Mutating a minibinder against a DUF1508 domain protein

An arginine at the end of a strand is the landmark of this site on a DUF1508 domain-containing protein from Acidobacteriota. The starting minibinder, three helices and 85 residues, gathers several side chains around it and also lies along a neighboring target helix.

Target: MYKYTVQAMPGQKAKFEGDPSIKYRVKRENTSIAVSKKGRTEIVRTNLEYEEAMALINGFNEMEGKSQNIRVIEAERKKSLE

Starting binder: MSIREMIEAYLRFIRAVARVIRKPGITLKEANILYSDAFAAYQQVVRLYRLEDDGAVRRLVRDAAREYREILREYRRIRRRLLSQ

Predicted starting complex, target first:
Amino acid sequence: MYKYTVQAMPGQKAKFEGDPSIKYRVKRENTSIAVSKKGRTEIVRTNLEYEEAMALINGFNEMEGKSQNIRVIEAERKKSLE
Amino acid sequence: MSIREMIEAYLRFIRAVARVIRKPGITLKEANILYSDAFAAYQQVVRLYRLEDDGAVRRLVRDAAREYREILREYRRIRRRLLSQ
């Protein structure tokens, strides 16, 4: 299972949320790998505008929540065909 | 949440990938991750389409397929460029 986060690029600091004067990166963390172990954290994309990073994060979060719902719908459709 | 709404969510994600994969300075590792995630999202769109095939859903699926093919084309271009260095 992955957790995706937005972070300012190294050496940059946002003065407020969504500060357009800096660039951002998206990272992902594999929660199945122990903290501090190699491979737990990966860069997804760098040098992003805030809106680009958030679109990616929101999309990942929406996707992560959908697989359970799909399984429920598939089961309901299979049951109704019986 | 409806099948249409779920497909719309996956399409939003696929579009977000399409936008950021084109930006300059991408690494091969970044491209691999973005392409892999777009592929997984598109597979869910196809899965959902098999459950409900109506005109509105069909249009969304067509859009998702088009965006996914653009991502694949861009991914192949990135690989060619970076592996030739």

All structures here, and all gains, losses and ties, are estimated by computation rather than measured. Each step mutates the current lead, initially the starting binder.

1. What does P24K do in the loop after the binder's first helix, where Pro24 makes a backbone hydrogen bond to target Arg45? Predicted binding is essentially unchanged, and the mutation is not kept. Lys24 makes the same bond, which probably needs no particular side chain.

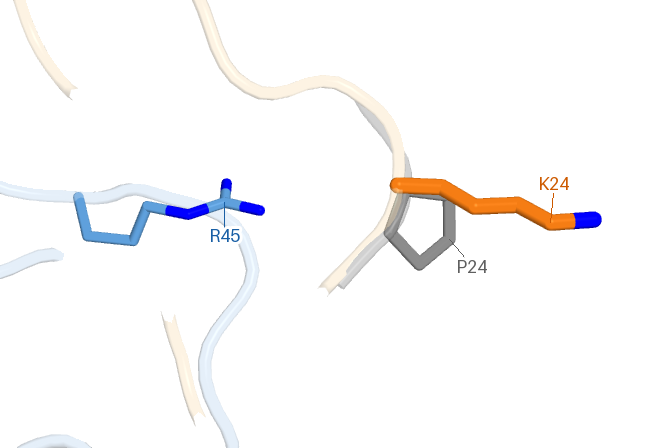
P24K beside target Arg45, with the old side chain gray, the new one orange and target residues blue. Dashes in these pictures mark polar contacts in a single prediction; the description keeps to bonds found in a majority of the models.

2. How does A9I fare in the first helix, where binder Ala9 rests against target Glu62 and Lys66? It outperforms in silico and becomes the current lead. Ile9 touches Glu62 and Met63, while binder Met6 loses target Lys66 and binder Tyr10 loses target Ile70. The larger hydrophobic side chain likely helps by covering the nonpolar methionine.

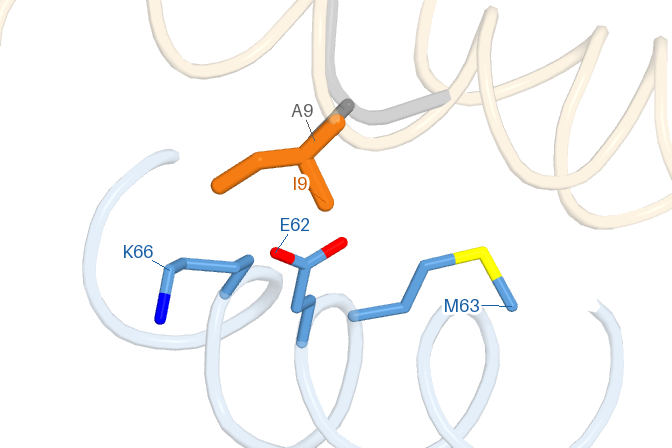
A9I with target Glu62, Met63 and Lys66.

3. What follows from S84A, at a third-helix serine with no steady target contact? The calculation shows no real preference, so Ser84 stays. Ala84 is also clear of the target, which fits the tie, although binder Tyr10 regains target Ile70.

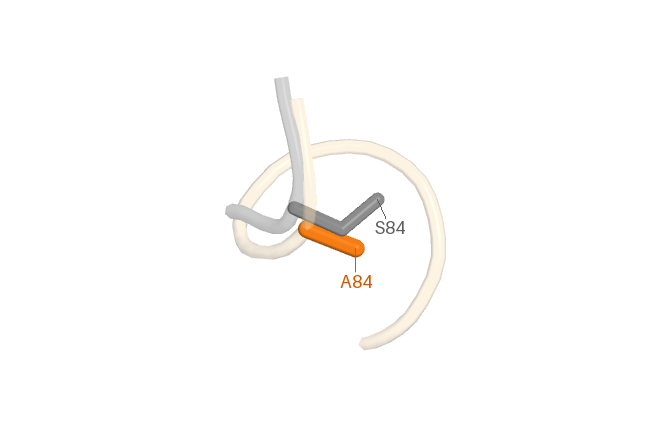
S84A, with no target residue near enough to draw.

4. In the first helix, binder Phe13 lies over target Gly59, Phe60 and Met63. What is the effect of F13G? Predicted affinity is lower. Gly13 only grazes those residues, and the salt bridge from binder Arg19 to target Glu52 disappears, although binder Val17 gains target Phe60. The ring probably fills the space above the target's glycine, which has no side chain.

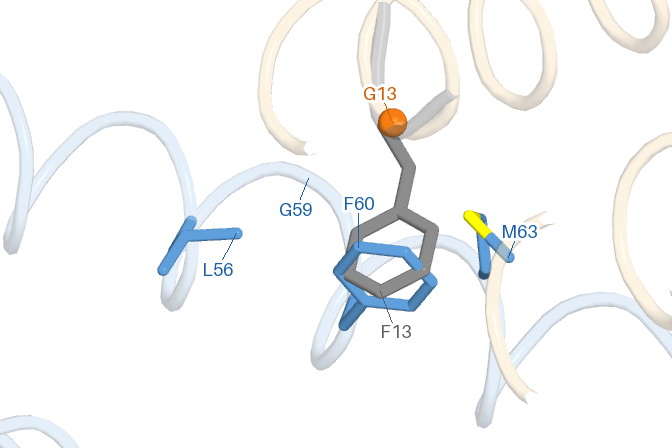
F13G with target Leu56, Gly59, Phe60 and Met63.

5. Binder Lys23, in the loop, hydrogen-bonds to target Arg45 and the backbone of Asn47, leans on Leu48 and forms a salt bridge with Glu52. How does K23L compare? It is inferior by the score. Leu23 keeps only the backbone bond to Arg45, so the loss likely reflects the missing reach and charged tip of lysine.

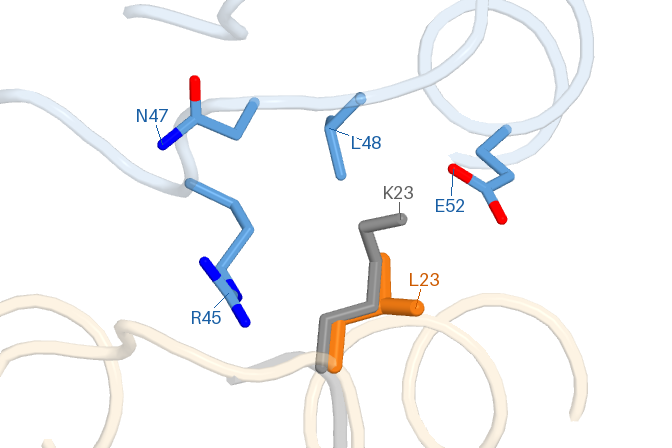
K23L with target Arg45, Asn47, Leu48 and Glu52.

6. What about V20W in the first helix, where binder Val20 nestles among target Arg45, Leu48, Glu52 and Leu56 and makes a backbone hydrogen bond to Arg45? Predicted binding is far weaker. The variant has no reliably modelled placement, so its contacts are unknown. Tryptophan is presumably too bulky for this enclosed spot.

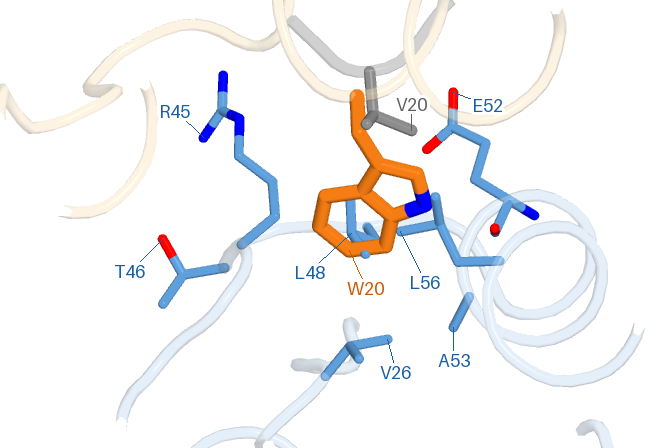
V20W laid onto the earlier design's pose, with target residues including Arg45, Leu48, Glu52 and Leu56.

7. One helical turn back, binder Val17 just brushes target Leu56. Where does V17Y leave the design? It underperforms by a wide margin in silico. Tyr17 does pack against Leu56, but binder Ile9, Arg12 and Arg47 lose target Met63, Glu62 and Ile70, respectively. The ring may act as a wedge, disturbing the fit farther along the interface.

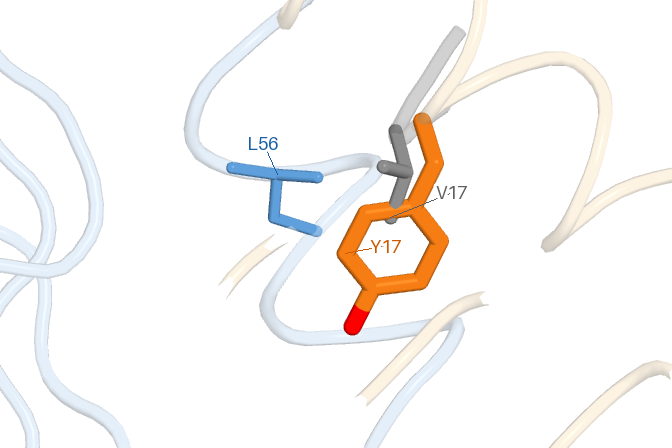
V17Y with target Leu56.

8. In the second helix, binder Glu30 lies along target Ile43, Val44 and Arg45, forming a salt bridge with the arginine. What happens with E30R? It is strongly disfavored by the calculation, and no dependable binding arrangement emerges. Replacing the acid with a positive charge beside Arg45 plausibly turns attraction into repulsion.

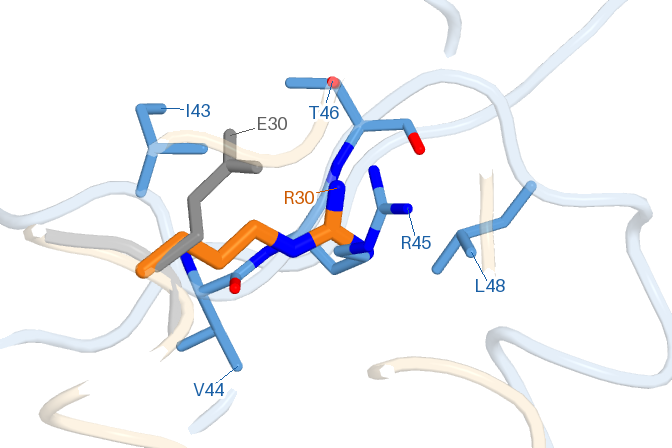
E30R laid onto the earlier design's pose, with target Ile43, Val44, Arg45, Thr46 and Leu48.

9. How does E30V, an uncharged replacement for that same partner of target Arg45, turn out? Predicted affinity is far lower, and the binder's placement is again uncertain. Valine brings no repelling charge, which suggests that losing glutamate's own interactions is costly in itself.

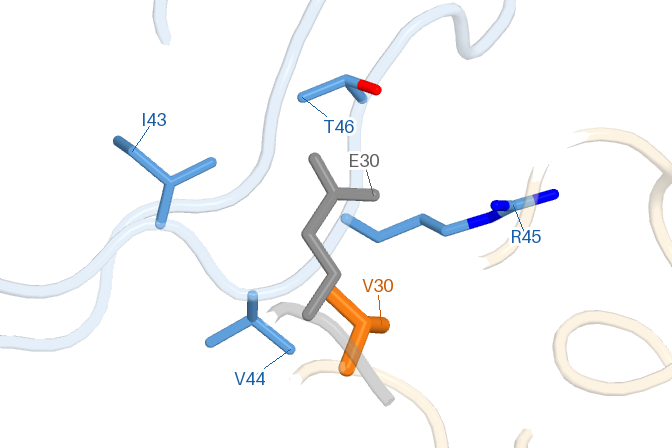
E30V with target Ile43, Val44, Arg45 and Thr46.

10. And E30K, which puts a flexible amine in place of the acid facing target Arg45? It underperforms in silico, though less severely than arginine or valine. Lys30 instead touches target Leu48 and hydrogen-bonds to the backbone of Asn47. Binder Asp37 takes up a salt bridge with Arg45, while binder Arg19 loses target Glu52 and Val20 loses its bond to Arg45. This rearrangement may partly compensate for the missing glutamate.

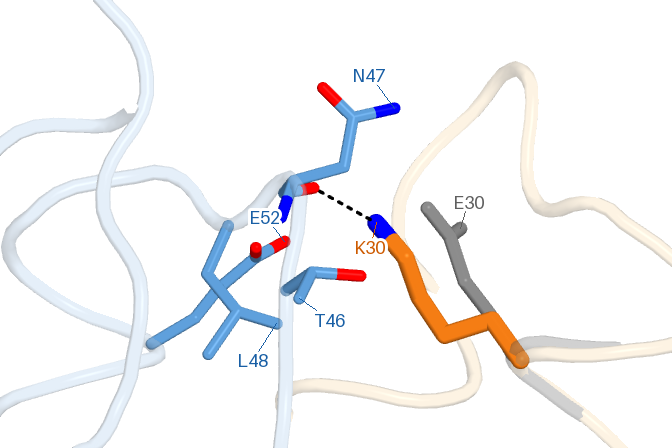
E30K with target Thr46, Asn47, Leu48 and Glu52, the old binder laid onto the new pose.

11. Farther along the second helix, binder Asp37 hydrogen-bonds to target Tyr4. What does D37E bring? It is superior by the score and joins A9I in the current lead. Glu37 trades the Tyr4 bond for a salt bridge with target Arg28 and contact with Phe60. One extra methylene seems to carry the charge to a partner while adding nonpolar surface.

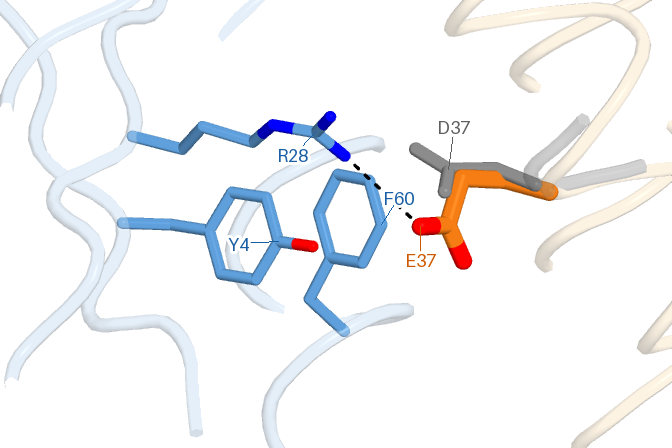
D37E with target Tyr4, Arg28 and Phe60.

12. Binder Ala16, in the first helix, touches target Ala55. How is A16K judged? Predicted affinity stays about level, and Ala16 is retained. Lys16 keeps Ala55 and adds a salt bridge to target Glu62, but binder Val20 loses packing on Arg45 and Glu52, and binder Lys23 loses its bond to Asn47. The gains and losses may cancel.

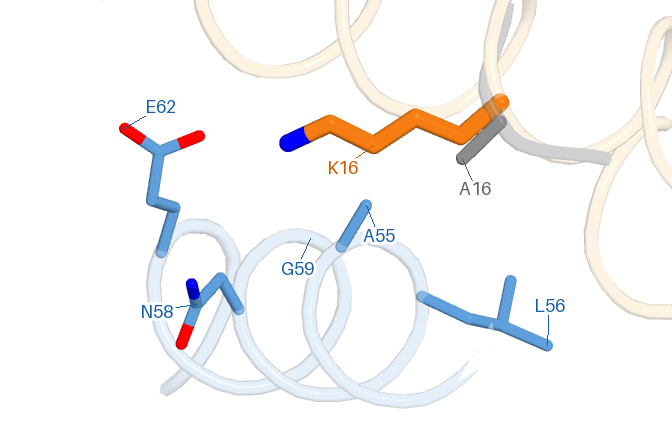
A16K with target Ala55, Leu56, Asn58, Gly59 and Glu62.

13. The binder has its own Glu52, in a loop that skims target Arg77. What comes of E52D? The two designs perform alike in silico, and the current lead stands. Asp52 is just as marginal a neighbor of Arg77, so side-chain length probably matters little here.

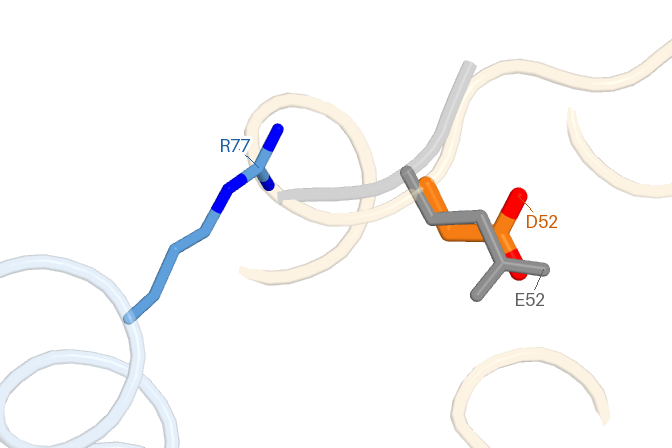
Binder mutation E52D with target Arg77.

14. What does F13S do where the binder's ring covers target Gly59, Phe60 and Met63? Predicted binding is weaker. Ser13 reaches only Gly59, and despite some new packing nearby, binder Ile9 loses target Met63 and Arg12 loses its bridge to Glu62. As with glycine, a small residue apparently leaves this hydrophobic patch underfilled.

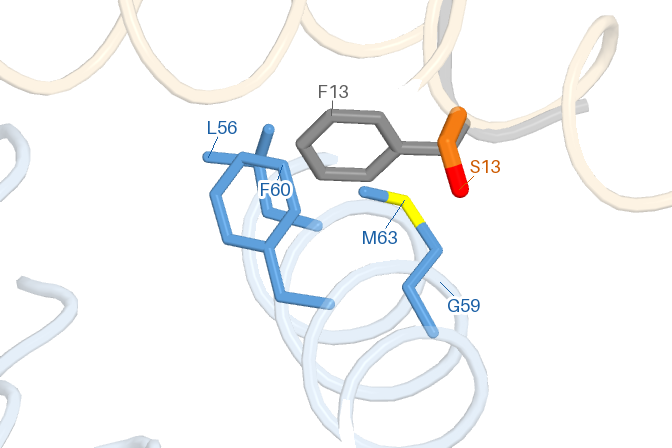
F13S with target Leu56, Gly59, Phe60 and Met63.

15. In the current lead, binder Glu30 hydrogen-bonds to target Thr46 as well as bridging to Arg45 and touching Ile43 and Val44. How does E30D perform? It is far inferior by the score. Asp30 still touches Val44 and Arg45 but makes neither the salt bridge nor the hydrogen bond. Together, the four replacements suggest that this position needs both negative charge and glutamate's length.

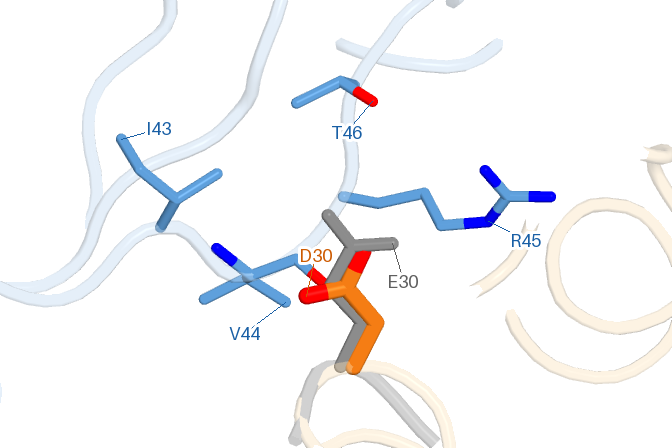
E30D with target Ile43, Val44, Arg45 and Thr46.

16. At the binder's N-terminus, Met1 rests on target Lys66. What is the result of M1G? The calculation treats it as neutral, and Met1 stays. Gly1 has no steady contact, but binder Met6 picks up Lys66, perhaps making up the difference.

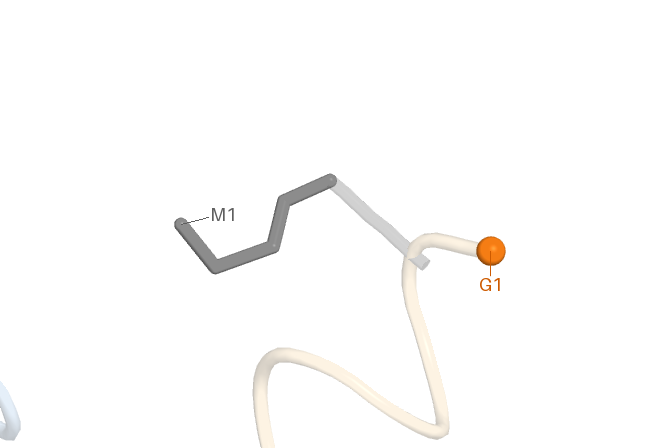
M1G, the old binder laid onto the new pose, with no target residue near enough to draw.

17. Binder Ile9 packs against target Glu62 and Met63. How does I9P change matters? It is disfavored by the calculation. Pro9 touches Glu62 and Lys66, as alanine did, and misses Met63, while binder Met6 gains target Asn69, Ile70 and Ile73. Losing the methionine contact is a likely cause, and proline, lacking a backbone NH, may also strain the helix.

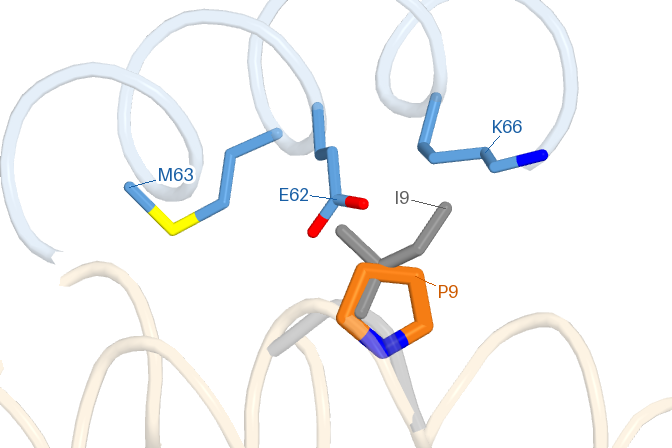
I9P with target Glu62, Met63 and Lys66.

The best design carries A9I and D37E. Its interface is modelled with confidence, and its predicted binding is far stronger than that of the starting binder.

Final binder: MSIREMIEIYLRFIRAVARVIRKPGITLKEANILYSEAFAAYQQVVRLYRLEDDGAVRRLVRDAAREYREILREYRRIRRRLLSQ

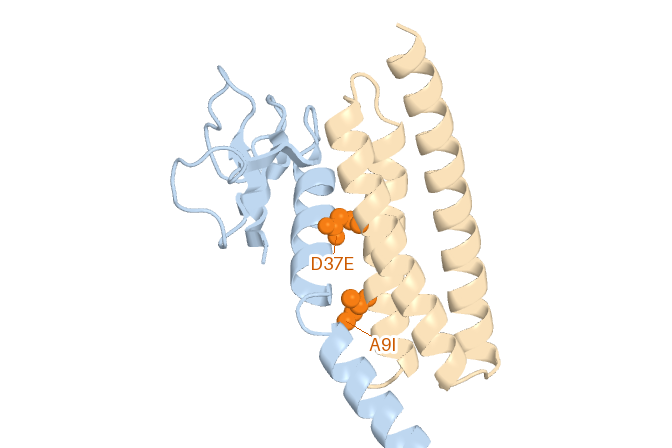
The final complex, with the target pale blue, the binder pale orange and side chains that differ from the start as orange spheres.

Around target Arg45, the predictions favor a close fit: glutamate at binder position 30 for the salt bridge, a compact valine at 20, and lysine at 23 to reach target Asn47 and Glu52. They also favor glutamate over aspartate at 37, where it meets target Arg28 and Phe60. On the target helix bearing Gly59, Phe60 and Met63, they favor hydrophobic cover from phenylalanine at binder position 13 and isoleucine at 9.

The changes to avoid, by these calculations, are large aromatics at binder positions 17 and 20, tiny residues at 13, proline at 9, leucine at 23, and a shorter, neutral or positive side chain at 30. Positions 1, 16, 24, 52 and 84 each tolerate the one mutation tried, with no clear predicted gain.